Mutational analysis of a minibinder designed against shikimate kinase

Target, shikimate kinase from Sphingobacteriales bacterium UPWRP_1: MNQLTNLHPKRIFLIGFMGTGKSTIGRLLAGLLGCKFIDLDTLVEQIAGLSISQIFEQKGEPWFRNTEAECLRQTIQYAEVIVATGGGTPCHNENMRWMNEHGITIFLQTSPRVLAKRLRKAMLHRPLIAGFENKQKLLTYVENKLVERHYYYDQCQITVYCNKREVFSVANELKQLLEKW

Starting binder, 67 residues: SPSKKEKEKGYEKGFLEFKEQFKNAKSEEEKKEVTKKAREYLEKAEKKGVMSPVKVTELLASMILGI

Modelled complex:
């Protein structure tokens, strides 16, 4: 019965572990679709005037999670938007349910080995995540975190496997999937 | 003397000037400075119990997002 084409609001929530490339892919996708892009962590940082790590240290995790949830809900003001969420965003404040009710949720899935490799490289240049002495311990950490969060990630409406793919290729696949939605 | 509700409306009215300044800002540095001033202004209302933390976040987010 759907004779109406693409008249529904298209809020796209990108979900996945840190290191998947949500923000890069999201920015590319927003450009391809001609719509607004929001990085949720960046918005929270702009509101606080602090980095995420400073927020946790100075204001605490409850403050961060409450601010994150409110920022997320503000995205309802856009009929068309790509939102890159934080890796933990789906796990708090009924955010996963809210995103499923108000838009299209996309899990950007990347294997634990690829994620660990990217995070190890980032640690060499970003000491705030330092503390892992070898790649096996970092891989175990990533695997354990993915197990903890998979209950929420598995609730996404769409899953796209990113792994070692070029970010533009992933963004184009997402565009094609969303055009058929 | 003004009620809590009247005081809250006063802060919301003052905030509109920051929102206009943000909209008209010509650089990212100017946007950051306006945001800092708006945050400090609204946090005064929060400290006085005139405005909830949720409302402060809502207002700042609306300014930054251009809503």
């Amino acid at each position: 019965m759907n004779q109406l084409t693409n008249l529904h609001p298209k809020r796209i929530f990108l979900i996945g572990f840190m290191g998947t490339g949500k923000s890069t892919i999201g920015r590319l996708l927003a450009g391809l679709l001609g719509c607004k892009f929001i990085d949720l962590d960046t918005l929270v940082e702009q509101i606080a005037g602090l980095s995420i790590s400073q927020i946790f240290e100075q204001k605490g995790e409850p403050w961060f999670r409450n601010t994150e949830a409110e920022c997320l809900r503000q995205t309802i003001q856009y009929a068309e938007v790509i939102v890159a969420t934080g890796g933990g965003t789906p796990c708090h404040n009924e955010n996963m349910r809210w995103m499923n009710e108000h838009g299209i949720t996309i899990f950007l899935q990347t294997s634990p080995r690829v994620l660990a490799k990217r995070l190890r490289k980032a640690m060499l240049h970003r000491p705030l995540i330092a503390g892992f002495e070898n790649k096996q311990k970092l891989l175990t950490y990533v695997e354990n975190k993915l197990v903890e969060r998979h209950y929420y990630y598995d609730q996404c409406q769409i899953t796209v496997y990113c792994n070692k793919r070029e970010v533009f290729s992933v963004a184009n696949e997402l565009k094609q999937l969303l055009e058929k939605w | 003397s003004p009620s809590k509700k009247e005081k809250e409306k006063g802060y919301e009215k003052g905030f509109l000037e920051f929102k206009e300044q943000f909209k008209n800002a010509k650089s990212e540095e100017e946007k950051k400075e306006v945001t800092k001033k708006a945050r400090e202004y609204l946090e005064k209302a929060e400290k006085k119990g005139v405005m909830s933390p949720v409302k402060v976040t809502e207002l700042l987010a609306s300014m930054i997002l251009g809503i």

The site comprised target helix residues L43, Q46, I47, A48, T67, E70, C71, Q74 and Q77, strand residue I38, and loop residues K36, G49 and Y78. The starting binder met it mainly through helix 3, with further contacts from R39 in helix 2 and the terminal I67. All structures were computed models, and all binding outcomes were predictions drawn from them rather than measurements. Each trial was compared with the parent sequence, meaning the best design up to that point.

Trial 1 tested R39->F/L65->T. Binder R39 had hydrogen-bonded to the backbone of target I47 and touched A48. Binder L65, in helix 3, had rested against target I38, L43 and Y78, with a backbone hydrogen bond to Y78. Relative to the parent sequence, the pair was predicted to strongly disfavor complex formation. No reliable binding orientation emerged. Phenylalanine lacks a side-chain hydrogen-bond donor and threonine offers less nonpolar surface than leucine, so either mutation could have been responsible.

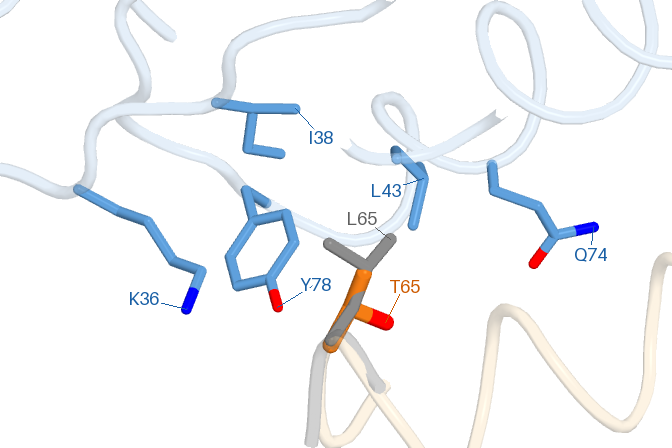
L65->T near target I38, L43 and Y78, with the variant laid onto the earlier pose, the old side chain in gray, the new one in orange and target residues in blue. These views use one predicted model apiece and draw its polar contacts as dashes; the text goes by what most predictions agree on, which may be fewer bonds.

Trial 2 tested T35->F/I64->F. Binder T35, in helix 2, had only grazed target Q46, whereas I64, in helix 3, had lain against target L43, Q46 and I47. The prediction was for much worse binding. The model could not place the variant with confidence. Two added rings may have crowded the area around target Q46, although their effects were not separated here.

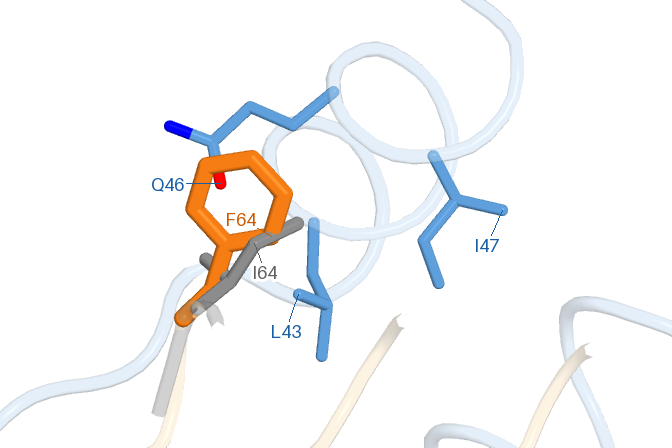
I64->F beside target L43, Q46 and I47.

Trial 3 tested R39->L alone, replacing the binder arginine that had reached target I47 and A48. Against the parent sequence, this was predicted to make a far poorer binder. The variant adopted a different pose, with L39 against target R126. Leucine cannot donate to a backbone carbonyl through its side chain, which suggested that the arginine had helped fix the binder's orientation.

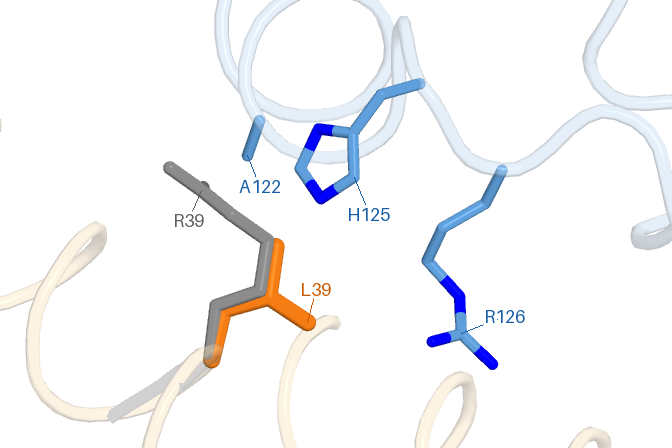
R39->L near target A122, H125 and R126, with the old binder laid onto the new pose.

Trial 4 tested I64->F alone, at the binder position that had contacted target L43, Q46 and I47. The predicted consequence was greatly weakened binding. F64 kept the same partners, and binder V54 gained a contact with target E70, so the contacts did not explain the loss. The flat ring may have fitted this surface less well than the branched isoleucine.

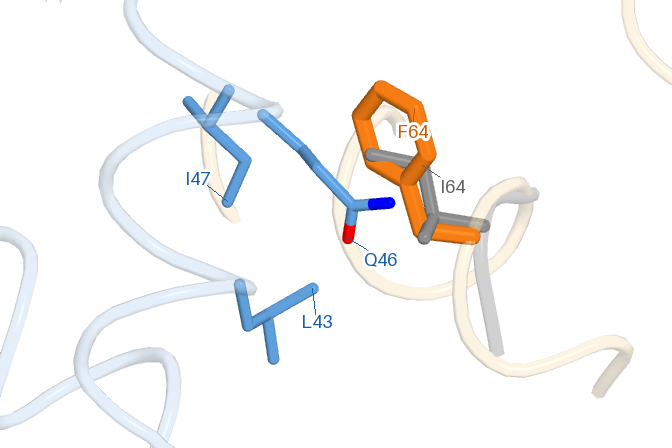
I64->F with target L43, Q46 and I47.

Trial 5 tested L60->Y in helix 3, where the binder leucine had sat against target I47. The variant was expected to bind far more weakly than the parent sequence. Its position on the target was unresolved. A larger ring with a polar hydroxyl was probably a poor match for this aliphatic contact.

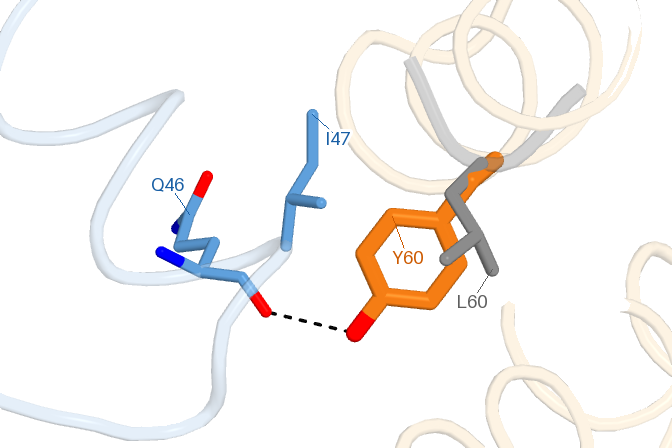
L60->Y beside target Q46 and I47.

Trial 6 tested E58->A in helix 3. The binder glutamate had been close to target E70, another negative charge. In the model, the mutation favored complex formation. A58 now contacted target E70, as did binder V54, and binder A61 met target Q74. Removing the repulsion probably let the helix settle against the target, and alanine also suits a helical backbone. E58->A was carried forward.

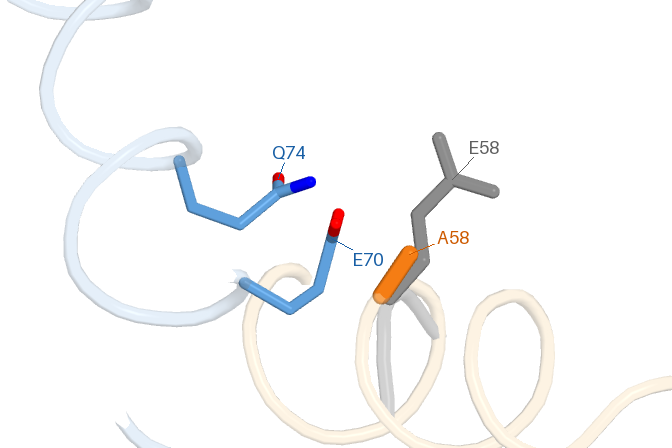
E58->A near target E70 and Q74.

Trial 7 tested L65->Y, replacing the binder leucine that had nestled among target I38, L43 and Y78. Binding was predicted to be much worse. No dependable complex was obtained. Tyrosine was plausibly too bulky or too polar for a patch that had accommodated leucine.

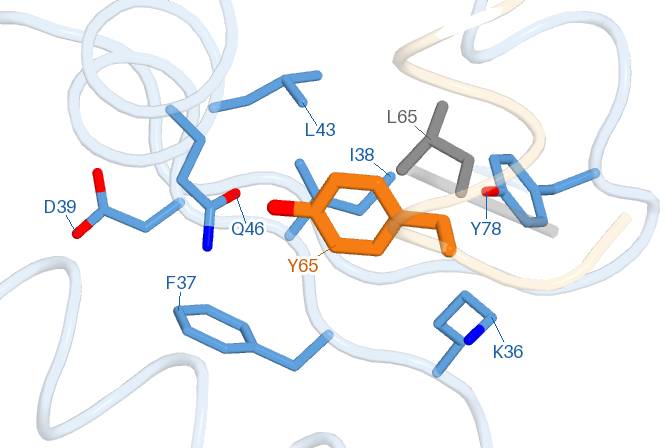
L65->Y among target K36, I38, L43 and Y78.

Trial 8 tested R39->M/L60->Q. Both original binder residues had engaged target I47, R39 by a hydrogen bond and L60 by nonpolar contact. The pair was predicted to yield a far poorer binder than the parent sequence. The docking was uncertain. Methionine removed the donor and glutamine put a polar amide beside a hydrophobic side chain, so both interactions with I47 may have suffered.

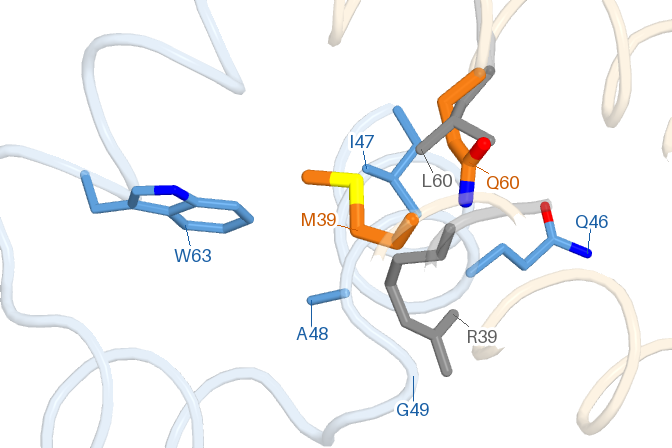
R39->M/L60->Q near target Q46, I47, A48 and G49.

Trial 9 tested R39->K/L65->V, at the binder positions that had held the target I47 backbone and the I38, L43 and Y78 patch, respectively. The computed consequence was severely weakened binding. The variant found no well-defined pose. Lysine keeps the charge but lacks arginine's reach and hydrogen-bond geometry, while valine is shorter than leucine and less suited to helices. Neither could be blamed individually.

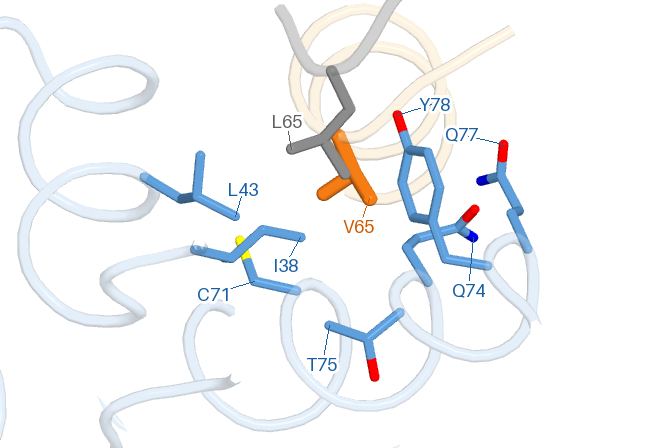
L65->V near target I38, L43, Q74 and Y78.

Trial 10 tested V54->A/T57->V in helix 3. Binder V54 had contacted target E70, and T57 by now lay against both T67 and E70. The variant was predicted to bind more tightly than the parent sequence. A54 only brushed E70, while V57 retained both partners. Exchanging threonine's hydroxyl for a methyl may have suited the nonpolar portions of those side chains, and alanine may have steadied the helix. Both mutations were kept, their separate contributions unknown.

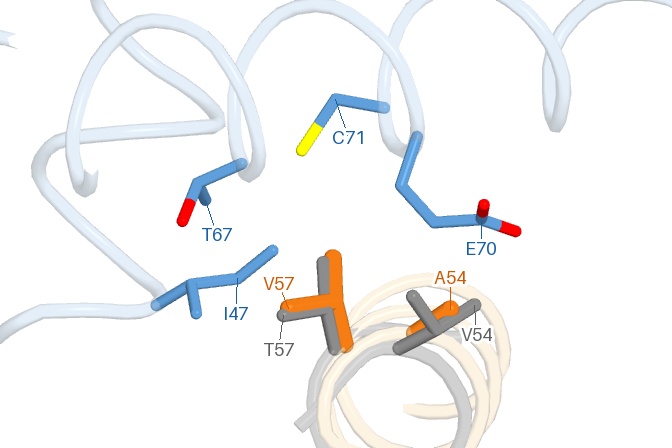
V54->A/T57->V near target I47, T67, E70 and C71.

Trial 11 tested F22->Y/S62->Q. Neither binder F22, in helix 1, nor S62, in helix 3, had made a persistent target contact. Relative to the parent sequence, the pair was predicted to favor complex formation. Y22 still had no steady partner on the target, but Q62 formed a hydrogen bond with target Q74. The longer reach of glutamine was a plausible explanation, although no variant isolated it. Both mutations entered the parent sequence.

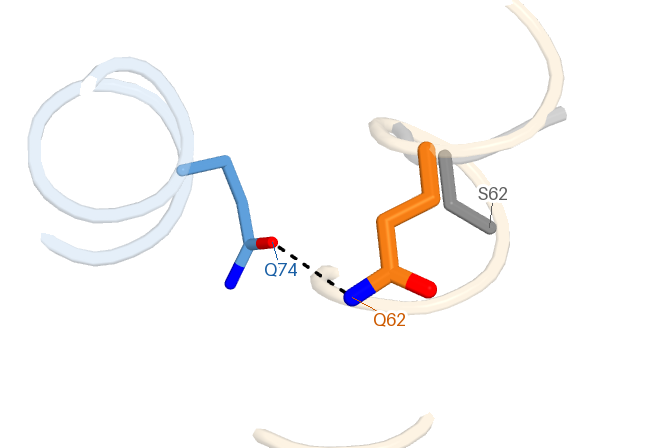
S62->Q beside target Q74.

Trial 12 tested V57->E/A58->S. Binder V57 had lain against target T67 and E70, and A58 against E70. The prediction was for much worse binding. No trustworthy arrangement of the chains was found. E57 would have returned a negative charge to the vicinity of target E70, consistent with the repulsion inferred in trial 6, but the more polar serine may also have contributed.

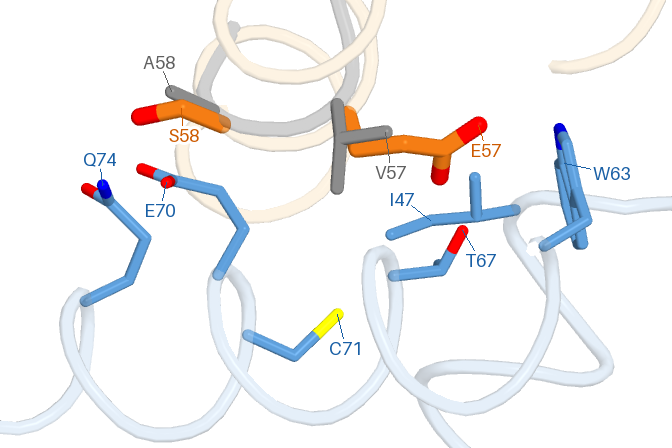
V57->E/A58->S near target T67, E70 and Q74, with the variant laid onto the earlier pose.

Trial 13 tested T35->Q/R39->I. Binder T35 had made marginal contact with target Q46, and R39 had hydrogen-bonded to the target I47 backbone. The result was predicted to be a far poorer binder than the parent sequence. The pose shifted, with Q35 still only skimming Q46 and I39 lightly touching target Q46, I47 and G49. Loss of the hydrogen bond was the likelier cause, given trial 3.

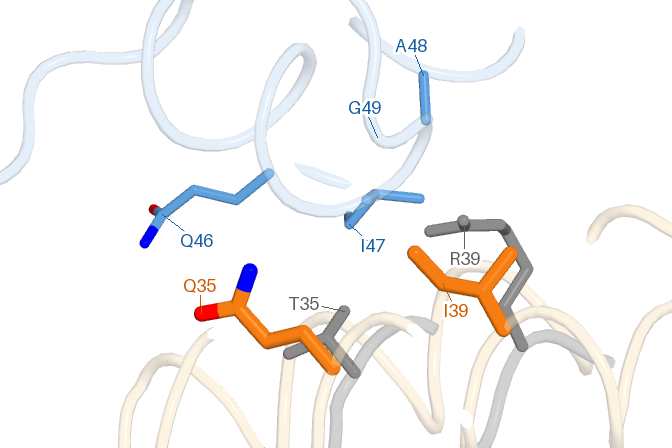
T35->Q/R39->I near target Q46, I47, A48 and G49.

Trial 14 tested R39->V/V57->A, changing the binder's hydrogen-bond donor to target I47 and the valine that had covered target T67 and E70. The predicted consequence was greatly weakened binding. The binder could not be reliably positioned. Losing arginine may have been sufficient, although the smaller alanine could also have left a gap.

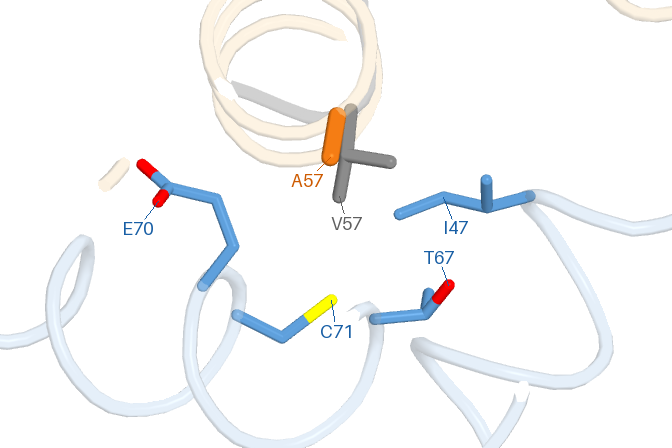
V57->A near target I47, T67, E70 and C71, with the variant laid onto the earlier pose.

Trial 15 tested A61->T in helix 3, where the binder alanine had touched target Q74. The variant was expected to bind more weakly than the parent sequence. T61 reached target L43 and C71 as well as Q74, so additional contacts did not mean a better fit. Its branched, polar side chain may have crowded the interface or strained the helix.

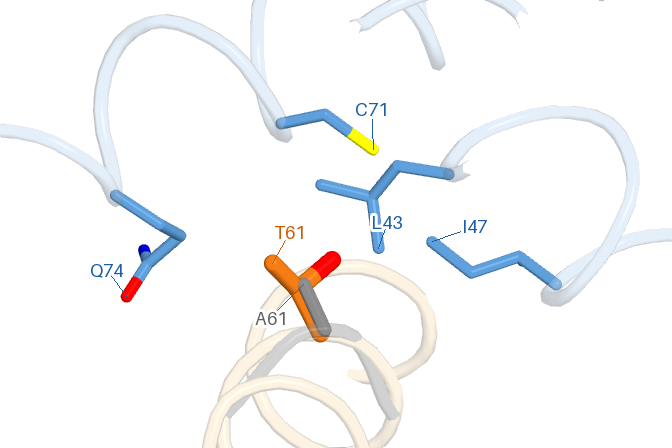
A61->T among target L43, I47, C71 and Q74.

The best design was that of trial 11, carrying F22->Y/V54->A/T57->V/E58->A/S62->Q. It was predicted to bind far better than the starting binder, and its interface was modeled with confidence.

Final binder: SPSKKEKEKGYEKGFLEFKEQYKNAKSEEEKKEVTKKAREYLEKAEKKGVMSPAKVVALLAQMILGI

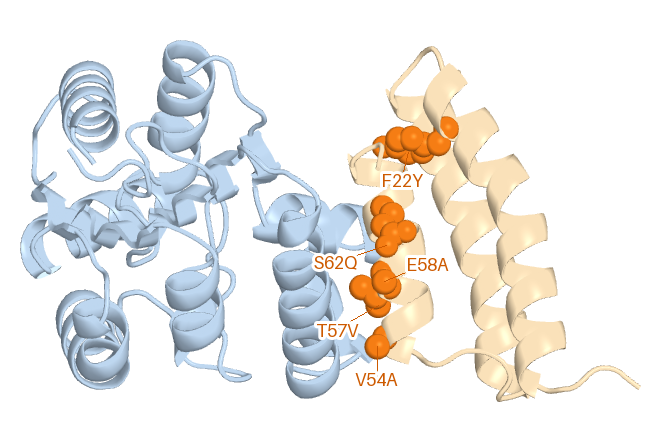
The final complex, with the target in pale blue, the binder in pale orange and side chains that differ from the start as orange spheres.

The predictions favored an aliphatic face on binder helix 3: L60 against target I47, I64 against target L43, Q46 and I47, and L65 against target I38, L43 and Y78. In the final model, the L65 backbone also hydrogen-bonded to target K36 and Y78, and binder I67, which was never varied, rested on target Q77 and Y78. Arginine was favored at binder position 39, bonding to the target I47 backbone. Every variant lacking it fared far worse, although only leucine was tested alone.

Near target T67, E70 and Q74, the predictions favored compact, uncharged binder residues, with valine at 57 and alanine at 58 and 61. Glutamine at 62 supplied a hydrogen bond to target Q74, though it was tested only alongside Y22, as V57 was introduced only alongside A54. The models argued against acidic side chains near target E70, aromatic replacements at binder positions 60, 64 and 65, and threonine at 61.